# Nanobody substitutions against a Phyllobacterium signal recognition particle protein

Target sequence: MKMMPKVLTAFTAIVLLMSAAKGDSLKSMTVASELGAIIASEEFCDLAFDQAAIEAFIEKHVDAADTGFAPTMNMMVESQKFQLNEMKGSAKTAHCAQIRRSAKVNHLIQ

Starting nanobody, numbered sequentially along the chain: QVQLQESGGGLVQAGGSLRLSCAASGSDDPIQAAGWYRQAPGKQREFVAISYDENSQYAGSVKGRFTISRDNAKNTVYLQMNSLEPEDTAVYYCNVALGDGQYWGQGTQVTVSA

Modelled complex:
């Protein structure tokens, strides 16, 4: 058996950095992807997010009529958690540094 | 009611290819996100691939060999599996976000012989 491809760390970090790139408003799918990755990392990175801030972020950026947001975010959280379980060492340190920065920029901590 | 129909599984020799399909019926809403997961006997289910918006992500063990795609006109999700290895043997499940819900297929068996 040949060695399998290694960790997906680099593209996960890239996804987390895309959070405000599209001007004044965000698509629900972008929010689901980005917030899902941040939420999936809460326990992994030993963080504790402000639950009211998460609600406020969703209310601000997601149209209430977009009923696909919740199931999409759930799928993103699940897929990210599987990928995080393979992340170790310096890759974990770099990932969690980016998660903390993204959470601070979006006011989910402090 | 939304139903998912998976197909395309079967027995294939190592190095071969299969294409899985997962067709959603019972809704006019487009698939917003779709993924594939797999479970080998005696193991926990693991992530394979996800497609959302215009992006895709893959488990490291399948990257470069598997491709997820969608045909929104048919509300169908595909998993092209190339260079199959015996370790890819599992029941494969599709999962989709459609309308306000999340739905799972019944699973299709993929068996890769040495």
């Amino acid at each position: 058996m040949k060695m399998m491809p290694k960790v997906l760390t680099a593209f996960t970090a890239i996804v987390l950095l895309m959070s405000a790139a599209k001007g004044d408003s965000l698509k629900s799918m972008t929010v689901a992807s980005e917030l899902g990755a941040i939420i999936a990392s809460e326990e992994f990175c030993d963080l504790a997010f402000d639950q009211a801030a998460i609600e406020a972020f969703i209310e601000k950026h997601v149209d209430a009529a977009d009923t696909g947001f919740a199931p999409t975010m759930n799928m993103m959280v699940e897929s990210q958690k599987f990928q995080l379980n393979e992340m170790k060492g310096s890759a974990k340190t770099a990932h969690c540094a980016q998660i903390r920065r993204s959470a601070k920029v979006n006011h989910l901590i402090q | 009611q939304v139903q998912l129909q998976e197909s395309g599984g079967g027995l294939v020799q190592a190095g071969g290819s299969l294409r899985l399909s997962c067709a959603a019926s019972g809704s006019d809403d487009p698939i917003q996100a779709a993924g594939w997961y797999r479970q080998a006997p005696g193991k926990q289910r693991e992530f394979v691939a996800i497609s959302y918006d215009e992006n895709s992500q893959y488990a490291g063990s399948v990257k470069g060999r598997f491709t997820i795609s969608r045909d929104n006109a048919k509300n169908t999700v595909y998993l092209q599996m190339n260079s199959l290895e015996p370790e890819d043997t599992a029941v494969y499940y599709c999962n989709v976000a459609l309308g306000d819900g999340q739905y799972w297929g019944q699973g299709t068996q993929v068996t890769v012989s040495a």

All structures and changes in binding described here were computed, not measured.

## 1. A33V and G99F

The A33V/G99F mutant ranked far lower than the starting design. In CDR1, A33 had packed against target T72 and M75, while G99 in CDR3 had grazed target T67, G68 and P71. The mutant could not be placed reliably. Added bulk may have crowded the interface, but neither substitution could be singled out.

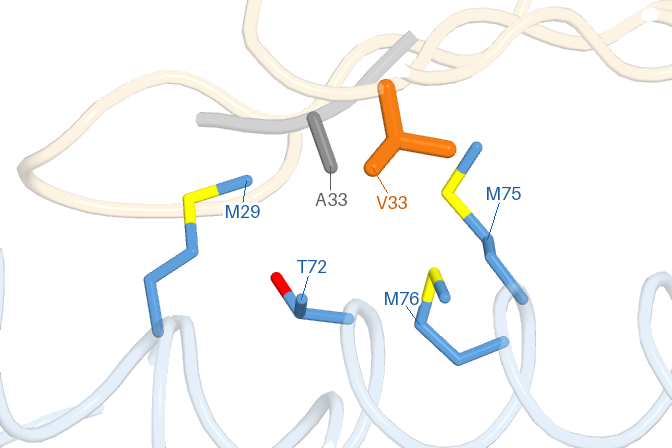
A33V near target M29, T72, M75 and M76, with the old side chain gray, the new one orange and target residues blue. Dashes in these pictures mark polar contacts in a single prediction; the discussion ignores those that don't recur across predictions.

## 2. Y58P and D100F

Combining Y58P with D100F lowered the rank. Y58 in CDR2 had only brushed target Q83, and D100 in CDR3 had rested on target T67. No dependable pose emerged. Proline may have distorted the backbone, or phenylalanine may have suited the polar threonine poorly.

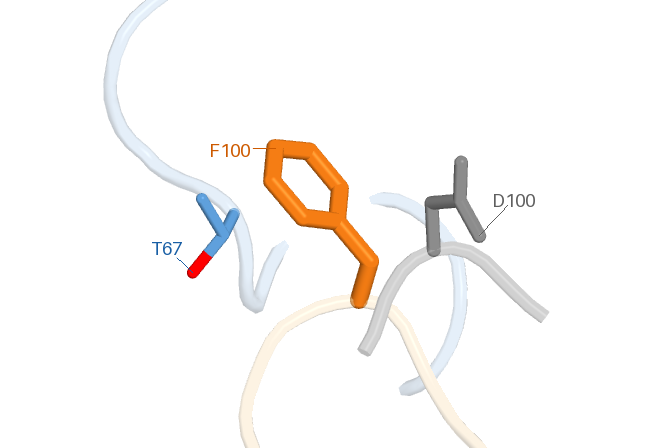
D100F beside target T67.

## 3. Y58I, V96F and A97P

With Y58I, V96F and A97P, the design fell far below the running best. A97 had packed on target P71, whereas Y58 and V96 had lain at the fringes of target Q83 and M75, respectively. The binding mode became uncertain, possibly because an aromatic ring and an adjacent proline reshaped the base of CDR3.

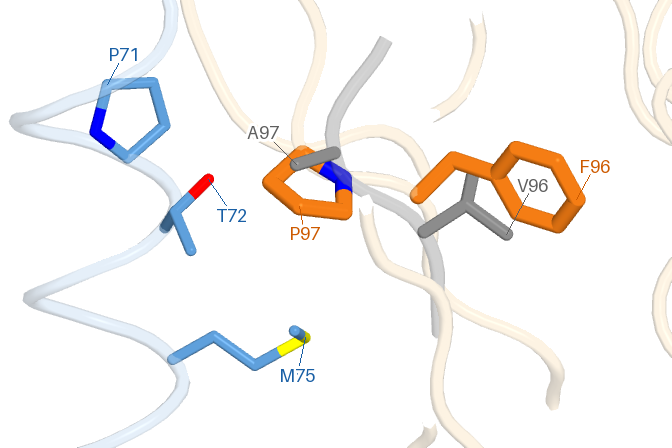
A97P and V96F with target P71, T72 and M75.

## 4. A34I, Y58A and G101R

The mutant carrying A34I, Y58A and G101R ranked about level with the running best. Binder positions 34, 58 and 101 kept their faint contacts with target M75, Q83 and P71, respectively. Such marginal contacts probably explained the tolerance of large changes in size, and the Y58 ring appeared dispensable. The starting design remained the running best.

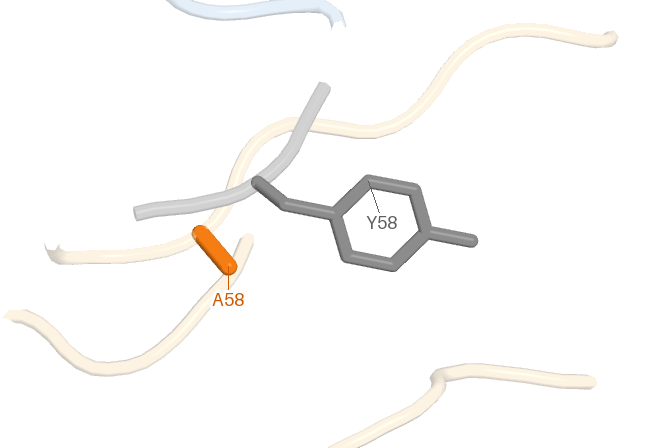
Y58A, with no target residue near enough to be drawn.

## 5. Y52W

Y52W alone ranked higher and became the running best. In CDR2, tyrosine had packed against target S33 and M76. Tryptophan kept both contacts and added a hydrogen bond to S33. Its larger ring offers more surface to a flexible methionine as well as an NH donor, and either feature could have improved the predicted binding.

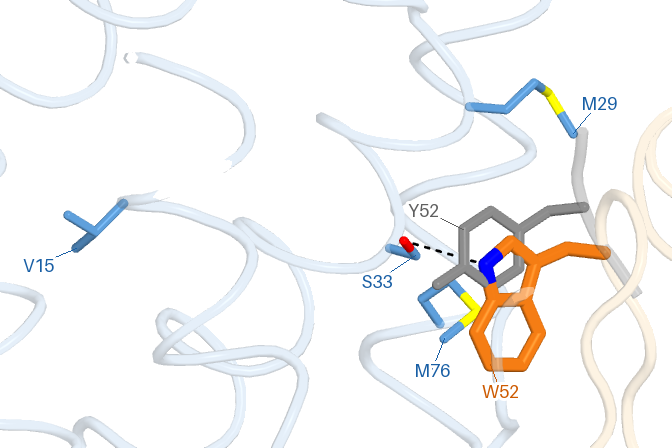
Y52W among target V15, M29, S33 and M76.

## 6. A34G, N55R and Q102E

Together, A34G, N55R and Q102E raised the rank again, and all three were carried forward. In CDR3, E102 preserved the glutamine's packing on target M75 and gained a hydrogen bond to target N74, whose amide can donate to a carboxylate. R55 in CDR2 skimmed target S33 and E34, where asparagine had made no lasting contact. G34, like alanine, hardly reached M75. The new hydrogen bond was a plausible contributor, although its effect was not isolated.

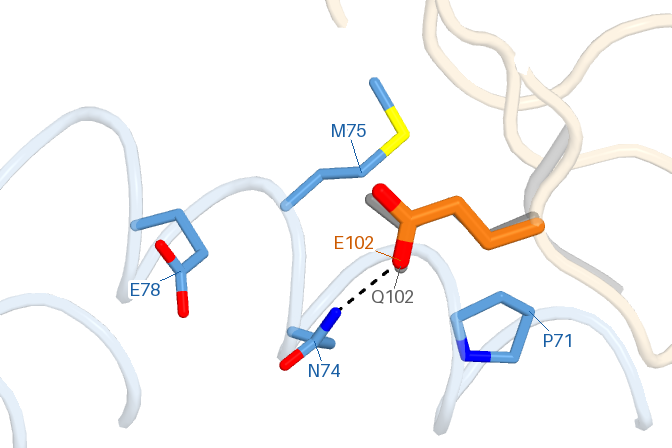
Q102E with target P71, N74, M75 and E78.

## 7. A33S, D53S and E102D

The A33S/D53S/E102D mutant ranked below the running best. The binder's new S33 still packed on target M75 and gained packing and a hydrogen bond with target T72. Position 53 stayed against target M29. D102 retained M75 but lost the bond to target N74, presumably because aspartate is one methylene shorter. That loss, or a polar serine beside methionine, may have outweighed the added bond.

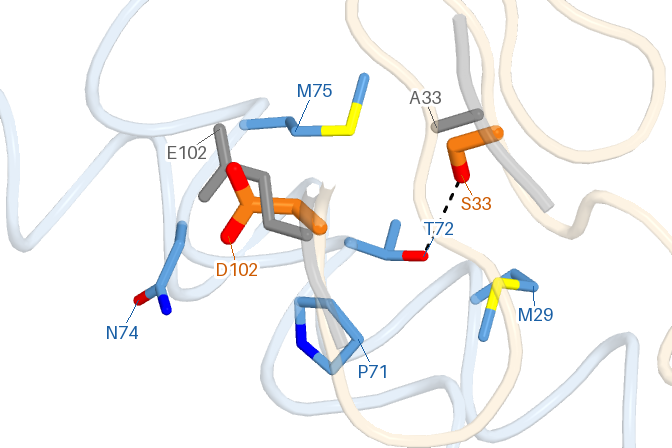
E102D and A33S with target M29, P71, T72, N74 and M75.

## 8. Q57D and A97H

A steep drop in rank followed Q57D and A97H. Q57 in CDR2 had hydrogen-bonded to target Q80 and Q83, and A97 had fitted against target P71 and T72. The mutant had no well-defined position on the target. Aspartate is shorter than glutamine and cannot donate a side-chain hydrogen bond, while histidine may have been too large for the alanine's space.

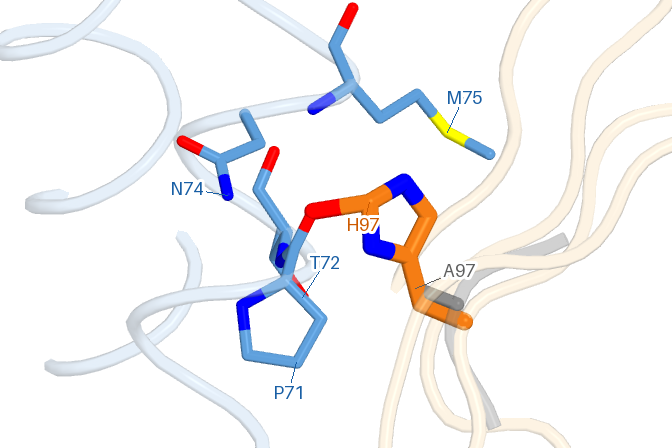
A97H facing target P71, T72, N74 and M75.

## 9. G34A and W52Y

Reverting two positions through G34A and W52Y gave a lower rank. Binder residue 34 remained at the margin of target M75. Y52 packed on target S33 and M76 and, this time, also hydrogen-bonded to S33. The contacts therefore did not explain the decline. Taken with mutant 5, the result suggested that tryptophan's size mattered more than its hydrogen bond, although G34A may have contributed.

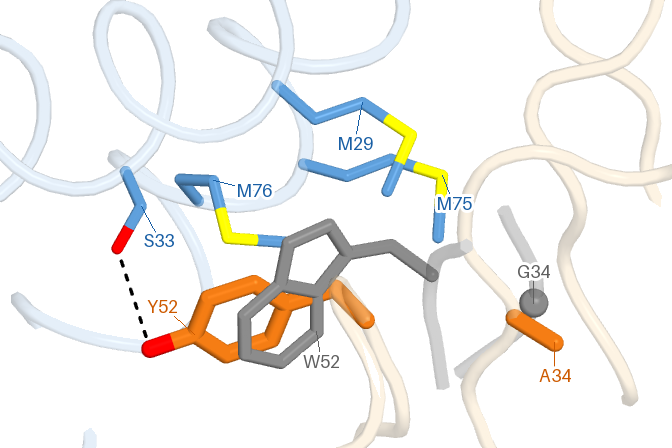
W52Y and G34A with target M29, S33, M75 and M76.

## 10. S56I, D100E and E102T

S56I, D100E and E102T placed the design far lower than the running best. I56 lost the serine's glancing contact with target K6, while E100 settled on target T67, which aspartate had only grazed in the running best. T102 packed on target P71 and M75 but did not bond to target N74. As in mutant 7, a shorter residue 102 accompanied a decline, though the other substitutions left the cause open.

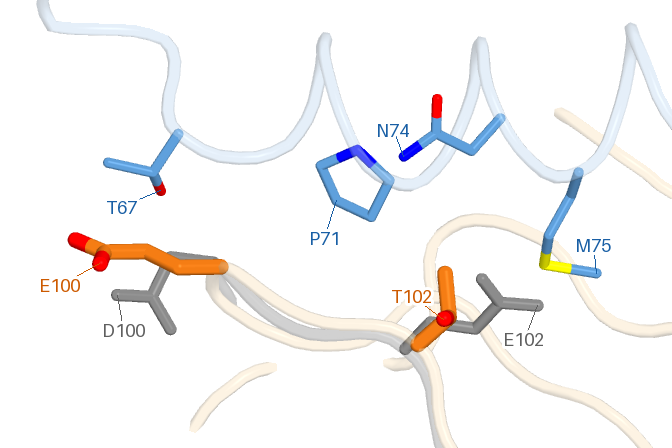
E102T and D100E with target T67, P71, N74 and M75.

## 11. W52R and V96W

The W52R/V96W pair ranked much lower. W52 had supplied packing on target S33 and M76 and a hydrogen bond to S33, whereas V96 had scarcely met target M75. No trustworthy complex was obtained. A flexible, charged arginine may have been a poor replacement for the broad ring, or tryptophan at 96 may have disturbed CDR3.

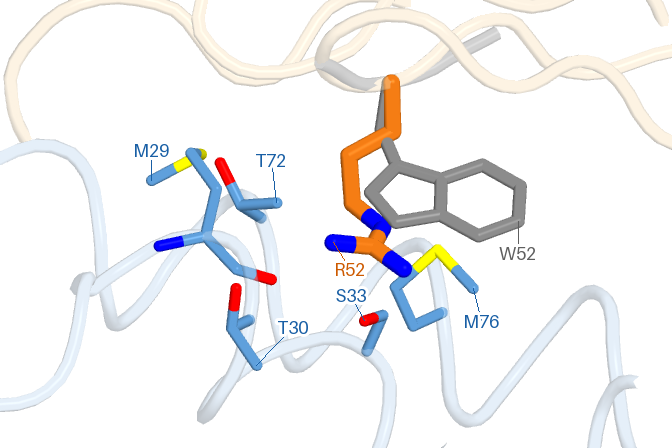
W52R laid onto the earlier design's pose, with target M29, T30, S33, T72 and M76.

## 12. I50V, G99F and E102R

Introducing I50V, G99F and E102R sent the rank sharply down and left the pose unresolved. I50 in CDR2 had packed on target M75, M76 and S79, and valine offered less nonpolar surface. E102R reversed the charge of the residue bonded to target N74. G99F, close to target T67, G68 and P71, was shared with mutant 1, hinting that this turn needed a small or flexible residue.

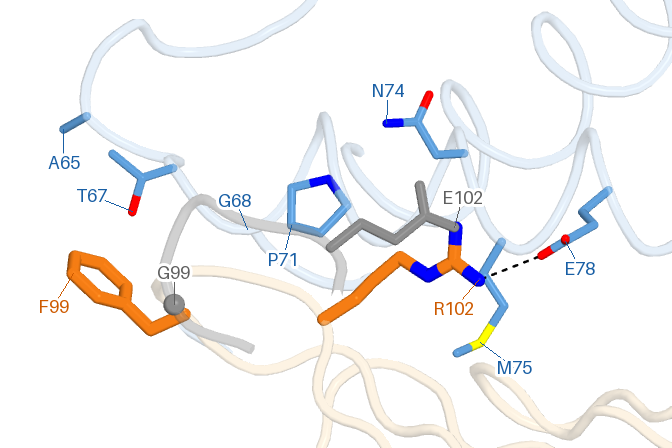
E102R and G99F with target A65, T67, G68, P71, N74, M75 and E78.

## 13. R55S and A59V

R55S with A59V left the rank essentially unchanged and was not kept. Binder position 55 exchanged slight contacts with target S33 and E34 for one with target K6, and position 59 had no persistent contact in either form. W52 lost its hydrogen bond to target S33, suggesting that neither this bond nor R55 was essential.

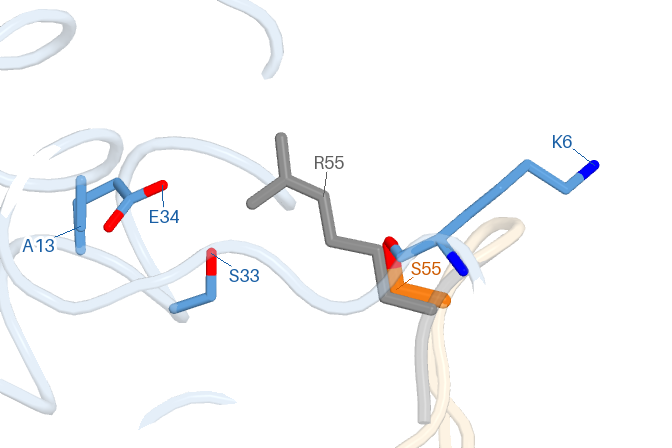
R55S near target K6, A13, S33 and E34.

## 14. R55K, Q57R and V96H

The R55K/Q57R/V96H mutant roughly tied with the running best, which stayed in place. R57 hydrogen-bonded to target S79 and Q83 instead of Q80 and Q83, and packed along both glutamines. A long hydrogen-bond donor thus seemed to suit this polar patch. K55 made no stable contact, and H96 remained as peripheral to target M75 as valine had been.

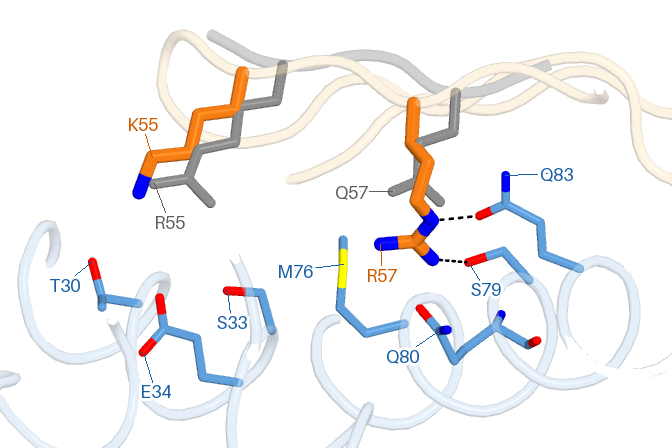
Q57R and R55K with target T30, S33, E34, M76, S79, Q80 and Q83.

## 15. Q32R and A33V

Q32R and A33V, both in CDR1, ranked higher and were adopted into the running best. Q32 had packed on target G68; the longer, positive R32 formed a salt bridge with target D66, hydrogen-bonded to target S28 and packed on target M29. V33 extended the alanine's contact with target M75 to T72 and M76, a largely nonpolar surface suited to valine. Elsewhere, the binder's G60 backbone gained a hydrogen bond to target E86, while I50 lost M76 and W52 lost its bond to target S33. Valine's fit here made G99F the likelier problem in mutant 1, although the backgrounds differed.

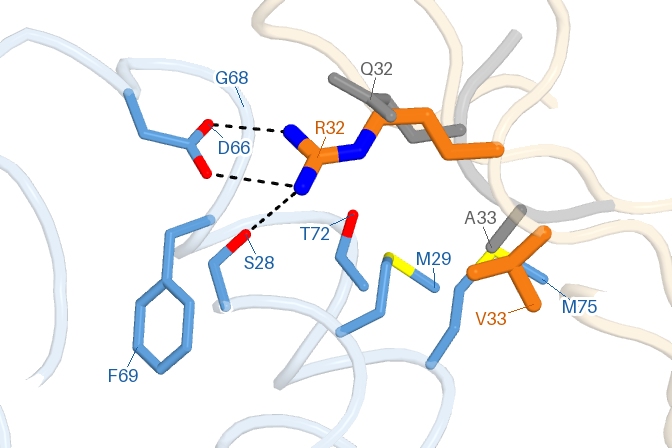
Q32R and A33V with target S28, M29, D66, G68, F69, T72 and M75.

## 16. R32S, R55Y and N95Y

The combination of R32S, R55Y and N95Y ranked far lower, with no reliable docking. Serine removed the side chain that had reached target S28, M29 and D66. R55 had only brushed target S33, but N95 in CDR3 had packed on target M75, where tyrosine may have lacked room.

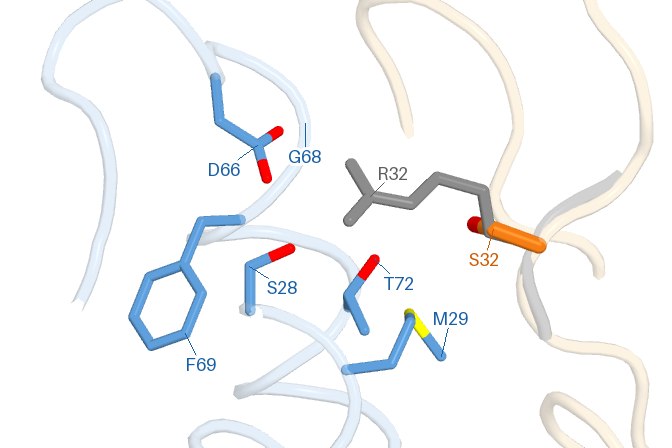
R32S laid onto the earlier design's pose, with target S28, M29, D66, G68, F69 and T72.

## 17. R32S

On its own, R32S ranked lower than the running best. S32 made only weak contact with target M29 and T72, losing the D66 salt bridge and the S28 hydrogen bond. This isolated a contribution from arginine, probably through its reach and charge. The decline was smaller than in mutant 16, implying that R55Y, N95Y or both had added to that loss.

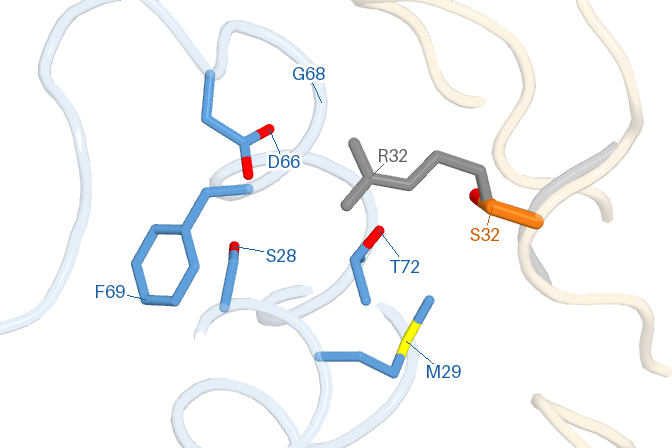
R32S with target S28, M29, D66, G68, F69 and T72.

## Final design and target preferences

Mutant 15 was the best overall and ranked far higher than the start, with a confidently predicted interface. It carried Q32R, A33V, A34G, Y52W, N55R and Q102E.

Final sequence: QVQLQESGGGLVQAGGSLRLSCAASGSDDPIRVGGWYRQAPGKQREFVAISWDERSQYAGSVKGRFTISRDNAKNTVYLQMNSLEPEDTAVYYCNVALGDGEYWGQGTQVTVSA

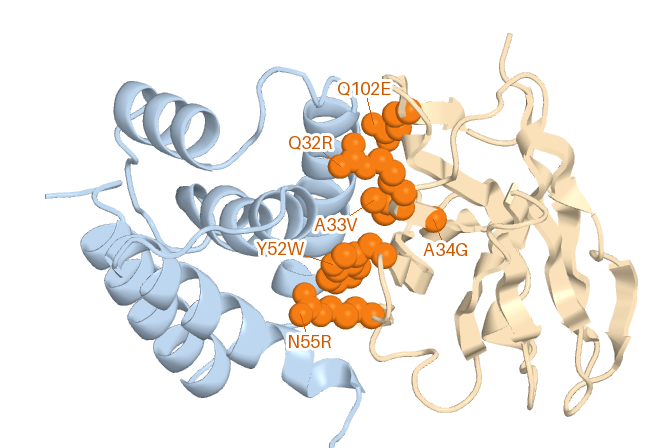
The final complex, with the target pale blue, the binder pale orange and side chains that differ from the start as orange spheres.

The predictions favored nonpolar coverage of the target's helical surface around M29, M75 and M76, bordered by long polar side chains. Single substitutions supported tryptophan at binder position 52, against that surface, and arginine at 32, reaching target D66 and S28. Valine at 33 and glutamate at 102 had support only in combinations, and E102 packed on M75 without its N74 bond in the final model.

Position 57 accepted glutamine or arginine, both long donors, beside target Q80 and Q83. Other contacts came from unchanged binder residues: Y37 and F47 on target F82, I50 on target S79, D53 on target M29, and R45 in a salt bridge with target E78. Positions 34, 55 and 58 appeared more permissive.

The predictions disfavored shortening R32. Less certainly, because these substitutions came in groups, they argued against shortening residues 57 or 102, introducing proline at 58 or 97, and placing large rings at 95, 96, 97, 99 or 100, although histidine was tolerated at 96.